# Designing a minibinder against a Lactococcus Lrp/AsnC regulator

A phenylalanine on a loop marks one edge of this binding site, beside a strand and a helix that mixes greasy and charged side chains. The target is the leucine-responsive regulatory protein of Lactococcus, an Lrp/AsnC family transcriptional regulator. Every structure and outcome here is a computed prediction, and none comes from an experiment.

Target sequence: MNLDNIDIKILNILQRNSREPLKSIAQQCFISAPSASSRIQKLEKEIIKNYRLVINYEKLGYQIKAFINVSLKSDNKNEFINLVRRIPNVLEVDNITGNYDFILKVLFKDVHELETFLIKLKRFGQTNTNIVFTTQVENRGMIHDETHFEN

Starting binder, 94 residues: MSEEEEVRRLKRELRALLRSLRRLEKSIDRAEKGKERIGQSIKNALNQIFEQLVDVRERFSEHVKSDDDKKELKRIMEVVRRAIKELHRRIKGR

Predicted starting complex, target first:
């Protein structure tokens, strides 16, 4: 996969606004619209996994964000993964190093829902929960240095 | 341990959580009056109270069978839960 500085510039434009019009992308990159379209199709095939919304969940009533560390006490990893996969409030699950096996990022409407979820998890092992008060940097795409690529 | 002893223990623990929440509320009130940021120790204390509530709720589910005791404990737990929600909201807005 050979990306040049124009490909990287296109990625950065799309990271800021995935709905950026093709003509605007072409103008910003100083290329034709067909050339921009061809480059975007290549990126969508090989680099861009998908386009997803970043939703303001607080405005939808989701006031409780937390990280949950889980240490599994037995051979129940598959059952654990199947459970957390089915619960849409679980935004991310990562197998990690250190004192715990997994870390979960979760989002609930209230304290009672978080309690209910934690009680379900406790049958799998020990948990440690950290309630989020402020998200200082929201989930975002990385902006790449456009000047370091050559071909 | 008898169910009656466990119910008394759970009630005592819930009342202790309420006292801890009142102390945190006063600390938040003082910080707001002084236009100060809410310190990490206050945030950690609220998180610890939440984890203790989860423990109480789990033991309640396992050990309490009397309908009257269930109703009383659920009422107290809801008071604790609402206080946690309110203090979380106040800290989050600072």
């Amino acid at each position: 996969m050979n990306l040049d500085n124009i490909d990287i510039k296109i990625l950065n434009i799309l990271q800021r606004n995935s709905r950026e019009p093709l003509k605007s992308i072409a103008q910003q990159c100083f290329i034709s619209a067909p050339s921009a379209s061809s480059r975007i199709q290549k990126l969508e095939k090989e680099i861009i996994k998908n386009y997803r919304l970043v939703i303001n969940y607080e405005k939808l009533g989701y006031q409780i964000k937390a990280f949950i560390n889980v240490s599994l006490k037995s051979d129940n990893k598959n059952e654990f993964i199947n459970l957390v996969r089915r619960i849409p409030n679980v935004l991310e699950v990562d197998n990690i190093t250190g004192n715990y096996d997994f870390i979960l990022k979760v989002l609930f409407k209230d304290v009672h829902e978080l309690e209910t979820f934690l009680i379900k998890l406790k049958r799998f092992g020990q948990t440690n929960t950290n309630i989020v008060f402020t998200t200082q940097v929201e989930n975002r795409g990385m902006i790449h240095d456009e000047t370091h690529f050559e071909n | 341990m008898s169910e009656e002893e466990e119910v008394r223990r759970l009630k005592r623990e819930l009342r202790a959580l309420l006292r801890s929440l009142r102390r945190l509320e006063k600390s938040i009130d003082r910080a707001e009056k002084g236009k100060e940021r809410i310190g990490q120790s206050i945030k950690n204390a609220l998180n610890q109270i939440f984890e203790q509530l989860v423990d109480v709720r789990e033991r309640f589910s396992e050990h309490v069978k009397s309908d009257d005791d269930k109703k009383e404990l659920k009422r107290i737990m809801e008071v604790v839960r609402r206080a946690i929600k309110e203090l979380h909201r106040r800290i989050k807005g600072r």

The binder meets the target through helices 2 and 3. Each variant carries substitutions in the binder and is compared with the template, the best design so far.

## M77H

What does a histidine in place of methionine do on helix 3?

Prediction: Computed binding is about the same, and the template stays. M77 has no stable contact with the target, whereas H77 hydrogen-bonds to the target's E115. The binder's L53 loses touch with that same glutamate as other contacts shift, so gains and losses may cancel.

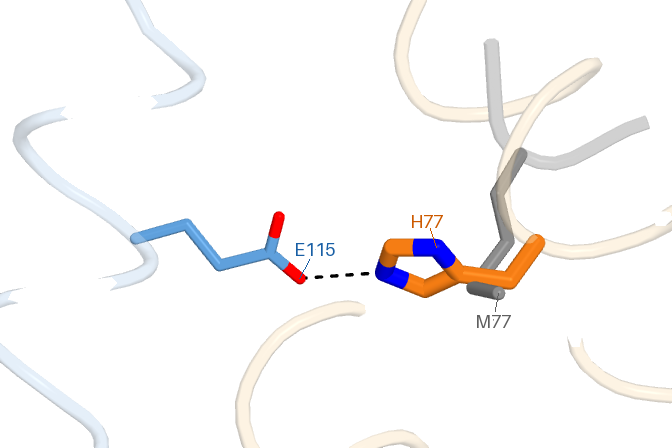
M77H beside the target's E115, with the old side chain gray, the new one orange and target residues blue. These views use one predicted model apiece and draw its polar contacts as dashes; a bond that most other predictions lack is treated as absent in the text.

## R81Y

How does tyrosine compare with arginine one turn further along?

Prediction: The modelled interaction gets weaker, so R81 stays. Arginine lies against the target's V111, H112 and E115 and forms a salt bridge with E115. Tyrosine hydrogen-bonds to E115 but gives up the charge pairing and the V111 contact. Its rigid ring may fit less well than a flexible chain.

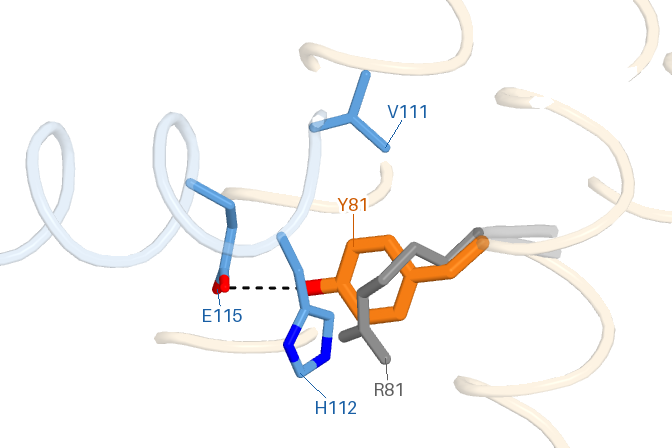
R81Y with the target's V111, H112 and E115.

## K71R

Does it matter which basic residue sits near the start of helix 3?

Prediction: The variant is level with the template by the score and is set aside. Neither lysine nor arginine holds a contact with the target here, and the charge is unchanged.

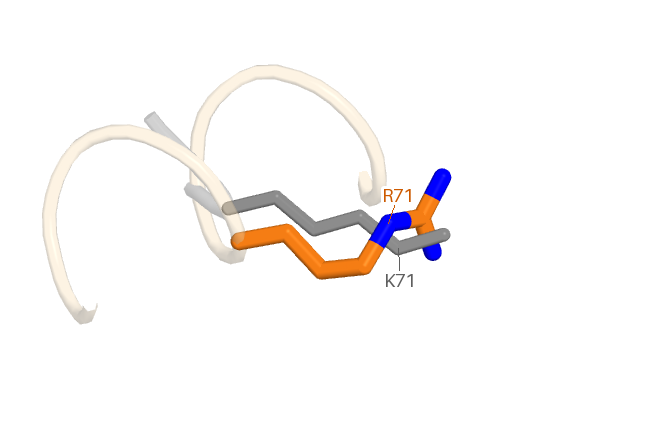
K71R, with no target residue near enough to draw.

## K92H

What happens when histidine replaces the lysine at the end of helix 3?

Prediction: Computed binding goes down, and K92 is retained. Lysine forms a salt bridge with the target's E58 and a hydrogen bond to the backbone of its Q63. Histidine instead meets the target's F133, touching it and bonding to its backbone. Shorter and mostly uncharged, it apparently cannot make up for those lost links.

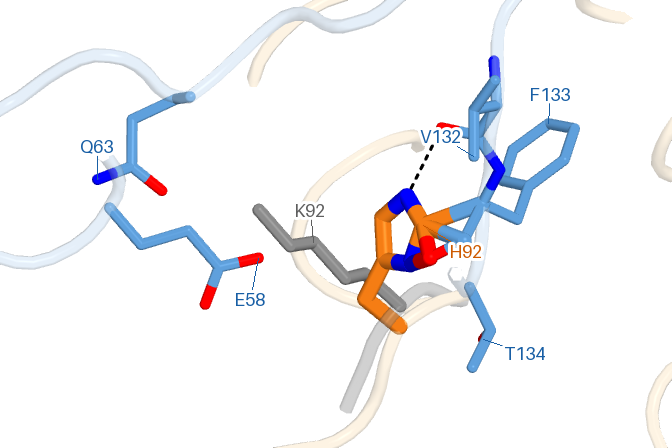
K92H with the target's E58, Q63, V132, F133 and T134.

## L46V + E58Y + M77H + V79K

What comes of changing two positions on each of helices 2 and 3?

Prediction: This variant is a better predicted binder and becomes the template, with all four substitutions. The binder's E58 only grazes the target's I119 and K122, whereas Y58 rests against K122. H77 again bonds to the target's E115, V46 largely gives up leucine's contact with the target's F133, and position 79 stays clear of the interface. A ring along lysine's hydrocarbon stem is a plausible gain, but no single substitution can take the credit.

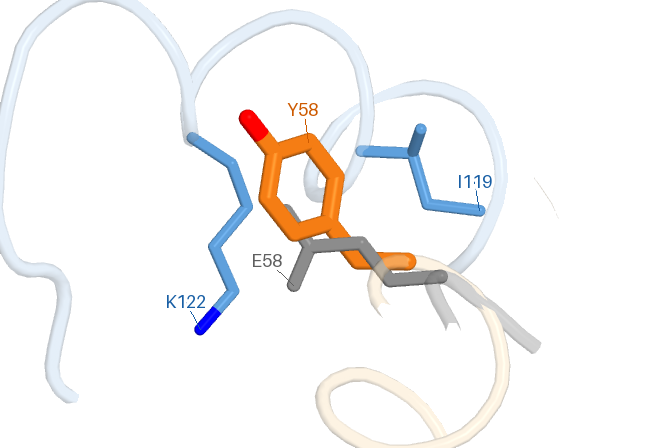
The binder's E58Y with the target's I119 and K122.

## L10A

What follows from trimming a leucine on helix 1 to alanine?

Prediction: Computed binding hardly moves, and L10 stays. Neither side chain engages the target. Elsewhere, the binder's D55 gains a salt bridge to the target's K122 while R81 loses its bridge to the target's E115, with no evident net effect.

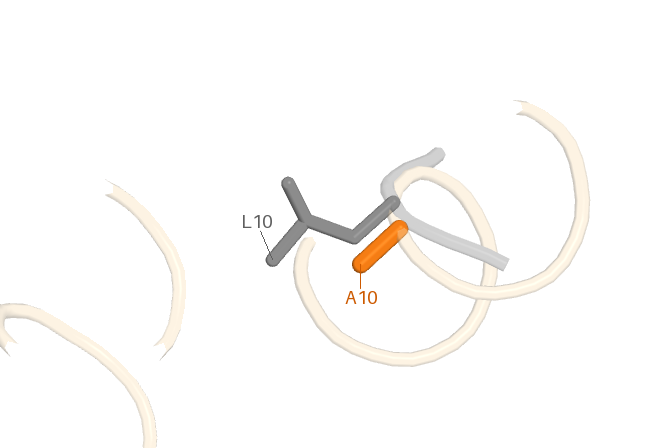
L10A, with no target residue within drawing range.

## V46L

What if position 46 on helix 2 returns to leucine?

Prediction: The modelled interaction is essentially unchanged, so the template keeps valine. Leucine restores contact with the target's F133, which valine only brushes, and the binder's G93 gains a backbone hydrogen bond to it. These added contacts bring no clear benefit.

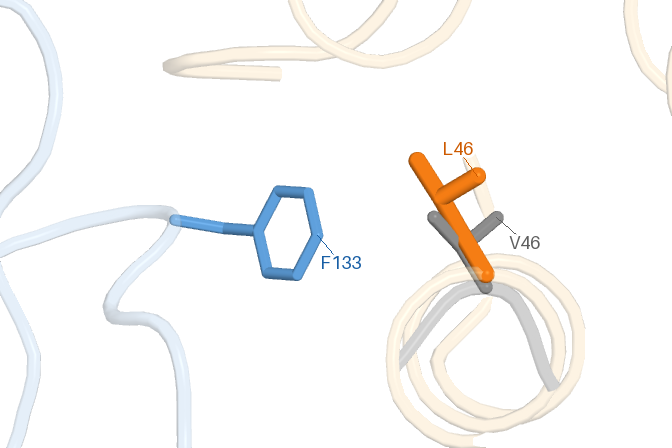
V46L with the target's F133.

## H88R

How does arginine fare in place of histidine on helix 3?

Prediction: It is predicted to weaken binding greatly, and H88 remains. Histidine nestles against the target's I64 and F133, while arginine keeps only F133. The binder's K92 also loses its bond to the backbone of the target's Q63. A compact ring probably suits this partly greasy spot better than a long, charged chain.

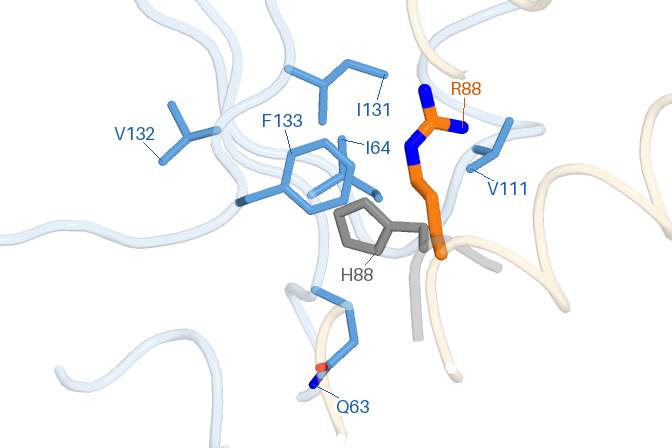
H88R with the target's Q63, I64, V111, I131, V132 and F133.

## R81M

What does methionine do in place of arginine on helix 3?

Prediction: Computed binding goes up, and M81 joins the template. Arginine here has a hydrogen bond to the target's H112 and a salt bridge to its E115. Methionine trades these for snug contact with V111, H112 and E115. Nearby, the binder's H77 settles against E115 and its K85 pairs with the target's D110. Taken with the tyrosine result, this suggests that a flexible, nonpolar fit matters more here than charge.

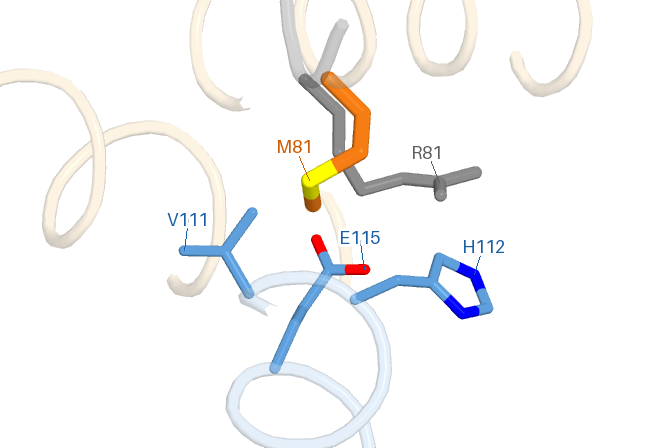
R81M with the target's V111, H112 and E115.

## Y58F

What is the effect of removing this helix 2 tyrosine's hydroxyl?

Prediction: The two designs are comparable by the score, and Y58 stays. Both rings lie against the target's K122, which the binder's V54 also reaches in the variant. The hydroxyl appears to contribute little.

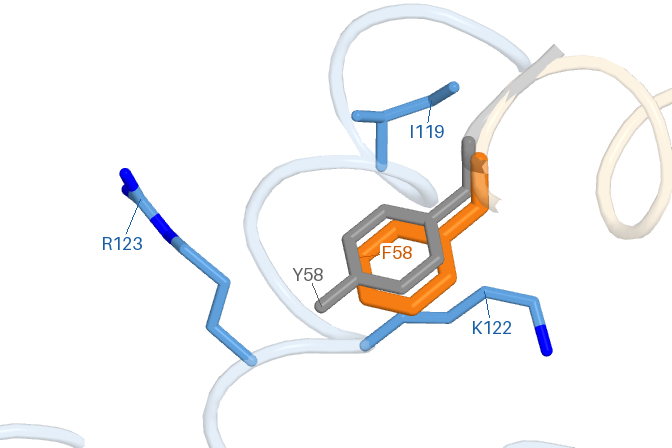
Y58F with the target's I119, K122 and R123.

## F50Q

What happens with glutamine for phenylalanine in the middle of helix 2?

Prediction: The modelled interaction gets much weaker, so F50 is kept. Its ring sits among the target's V111, L114, E115, L118 and I131, a largely hydrophobic hollow between helix and strand. Glutamine merely skims V111 and I131. A smaller, polar side chain presumably leaves the hollow poorly filled.

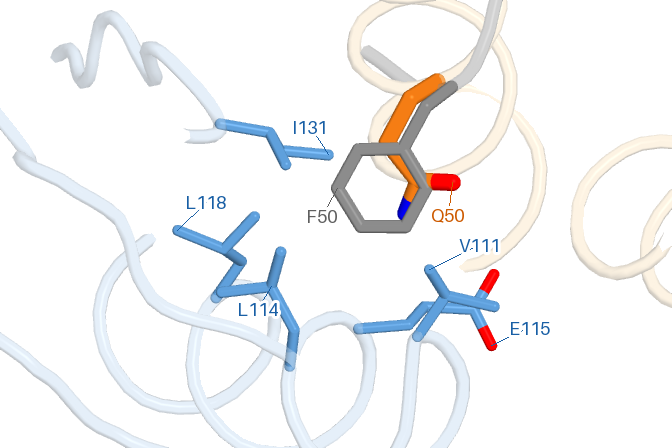
F50Q with the target's V111, L114, E115, L118 and I131.

## V46F

And phenylalanine for valine, one turn earlier?

Prediction: The substitution is predicted to strengthen binding and enters the template. Valine has no lasting target contact in the preceding design, while phenylalanine reaches both I131 and F133 of the target. The binder's H88 also gains contact with the target's Q63 and V111. Since leucine reached only F133 and made no difference, the larger ring probably helps by spanning strand and loop.

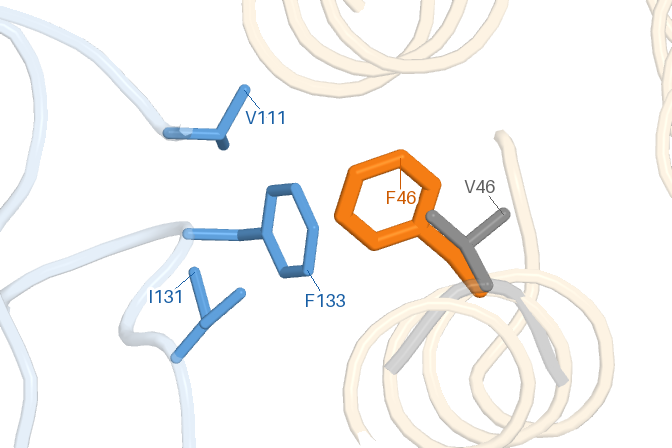
V46F with the target's V111, I131 and F133.

## K85A

What does shortening this helix 3 lysine to alanine do?

Prediction: Computed binding holds roughly steady, and the template keeps K85. Lysine forms a salt bridge with the target's D110 and leans on its V111, while alanine keeps only a faint touch on V111. The bridge seems dispensable, perhaps because water competes for both charges.

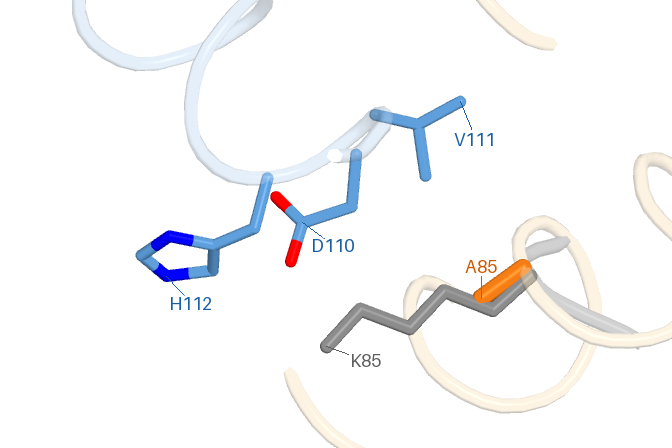
K85A with the target's D110, V111 and H112.

## F46Q

How does glutamine compare with phenylalanine at position 46?

Prediction: The variant is far inferior by the score, and F46 stays. Glutamine loses the target's I131 and scarcely reaches its F133, while the binder's V54, I84 and H88 each lose contact elsewhere. A polar amide is a poor match for this greasy patch, and the ring may also steady neighbouring contacts.

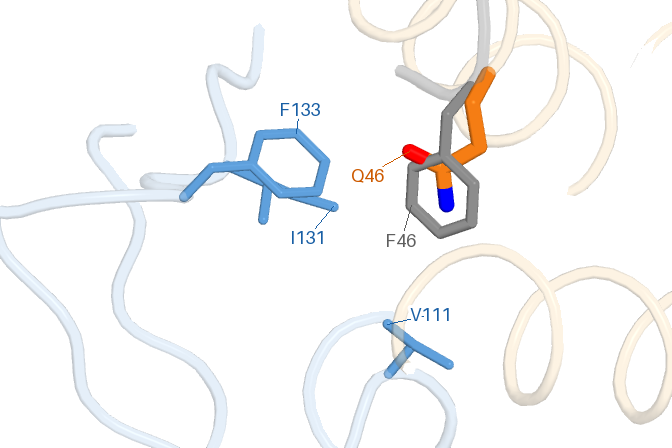
F46Q with the target's V111, I131 and F133.

## F50D + E51D + L53A + K92E

What results from three substitutions on helix 2 and a charge reversal on helix 3?

Prediction: This is a much poorer predicted binder, and none of the four is kept. The variant has no reliably modelled placement, so its contacts cannot be read. In the template, F50 fills the hollow, E51 bonds to the backbone of the target's T129, L53 grazes the target's E115, and K92 pairs with the target's E58. Aspartate in the hollow and glutamate facing another acid are both likely liabilities, but their effects cannot be separated.

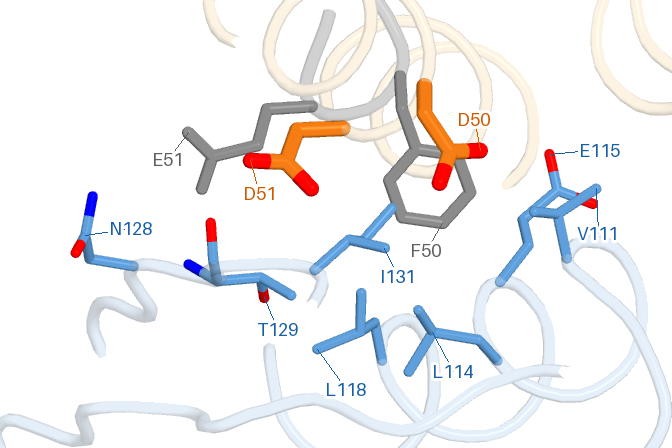
F50D + E51D, overlaid on the template's pose, with the target's V111, L114, E115, L118, N128, T129 and I131.

## E51R + Y58K + H77R + K92I

What about three basic residues and an isoleucine, spread over helices 2 and 3?

Prediction: Computed binding goes down sharply, and the template is unchanged. R51 keeps the bond to the target's T129 backbone and adds one to its N128. K58 still touches the target's K122, now bringing like charges together, and R77 replaces histidine's hydrogen bond to the target's E115 with a salt bridge. I92 loses lysine's links to the target's E58 and Q63, although the binder's R94 picks up that glutamate. The loss of K92 fits the K92H result, but any of the four may contribute.

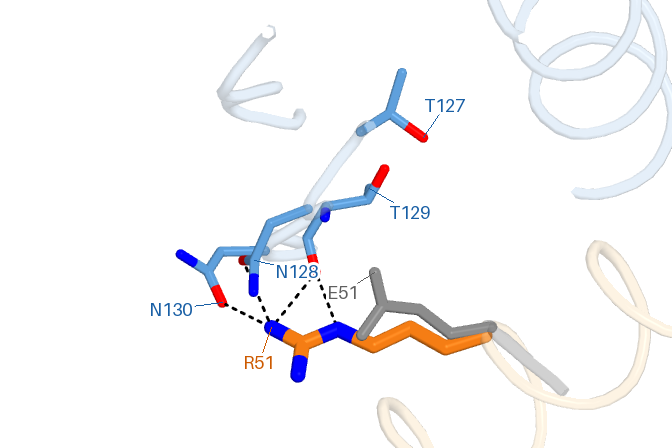
E51R with the target's T127, N128, T129 and N130.

## What the target wants from a binder

The best design carries L46F + E58Y + M77H + V79K + R81M relative to the start. It is a far better predicted binder, and its interface is modelled with confidence.

Final binder: MSEEEEVRRLKRELRALLRSLRRLEKSIDRAEKGKERIGQSIKNAFNQIFEQLVDVRYRFSEHVKSDDDKKELKRIHEKVMRAIKELHRRIKGR

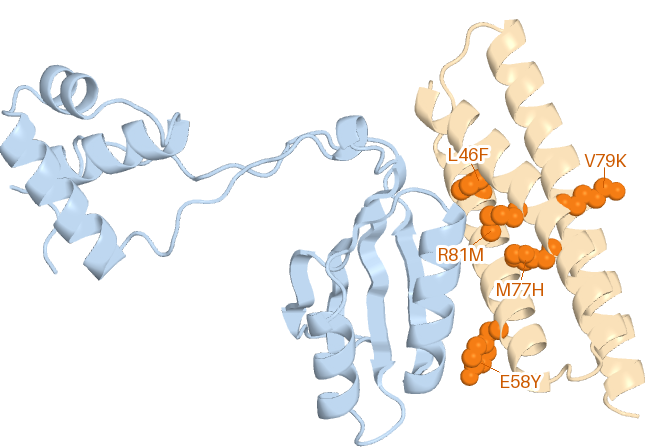
The final complex, with the target pale blue, the binder pale orange and side chains that differ from the start as orange spheres.

On helix 2, the predictions favor two aromatic anchors: F50 in the hollow lined by the target's V111, L114, L118 and I131, and F46 across its I131 and F133. The binder's N47 and E51 hydrogen-bond to the backbone of the target's strand, though neither is tested alone. At binder position 58, tyrosine and phenylalanine serve about equally against the target's K122.

On helix 3, they favor flexible, nonpolar M81 against the target's V111, H112 and E115, compact H88 beside its I64 and F133, and long, positive K92 reaching its E58 and Q63. Binder positions 10, 71 and 85 tolerate the substitutions tried.

The predictions argue against glutamine at 46 or 50, tyrosine at 81, arginine at 88 and histidine at 92. They also discourage choosing a residue just to add a salt bridge or hydrogen bond, since here a close hydrophobic fit often counts for more.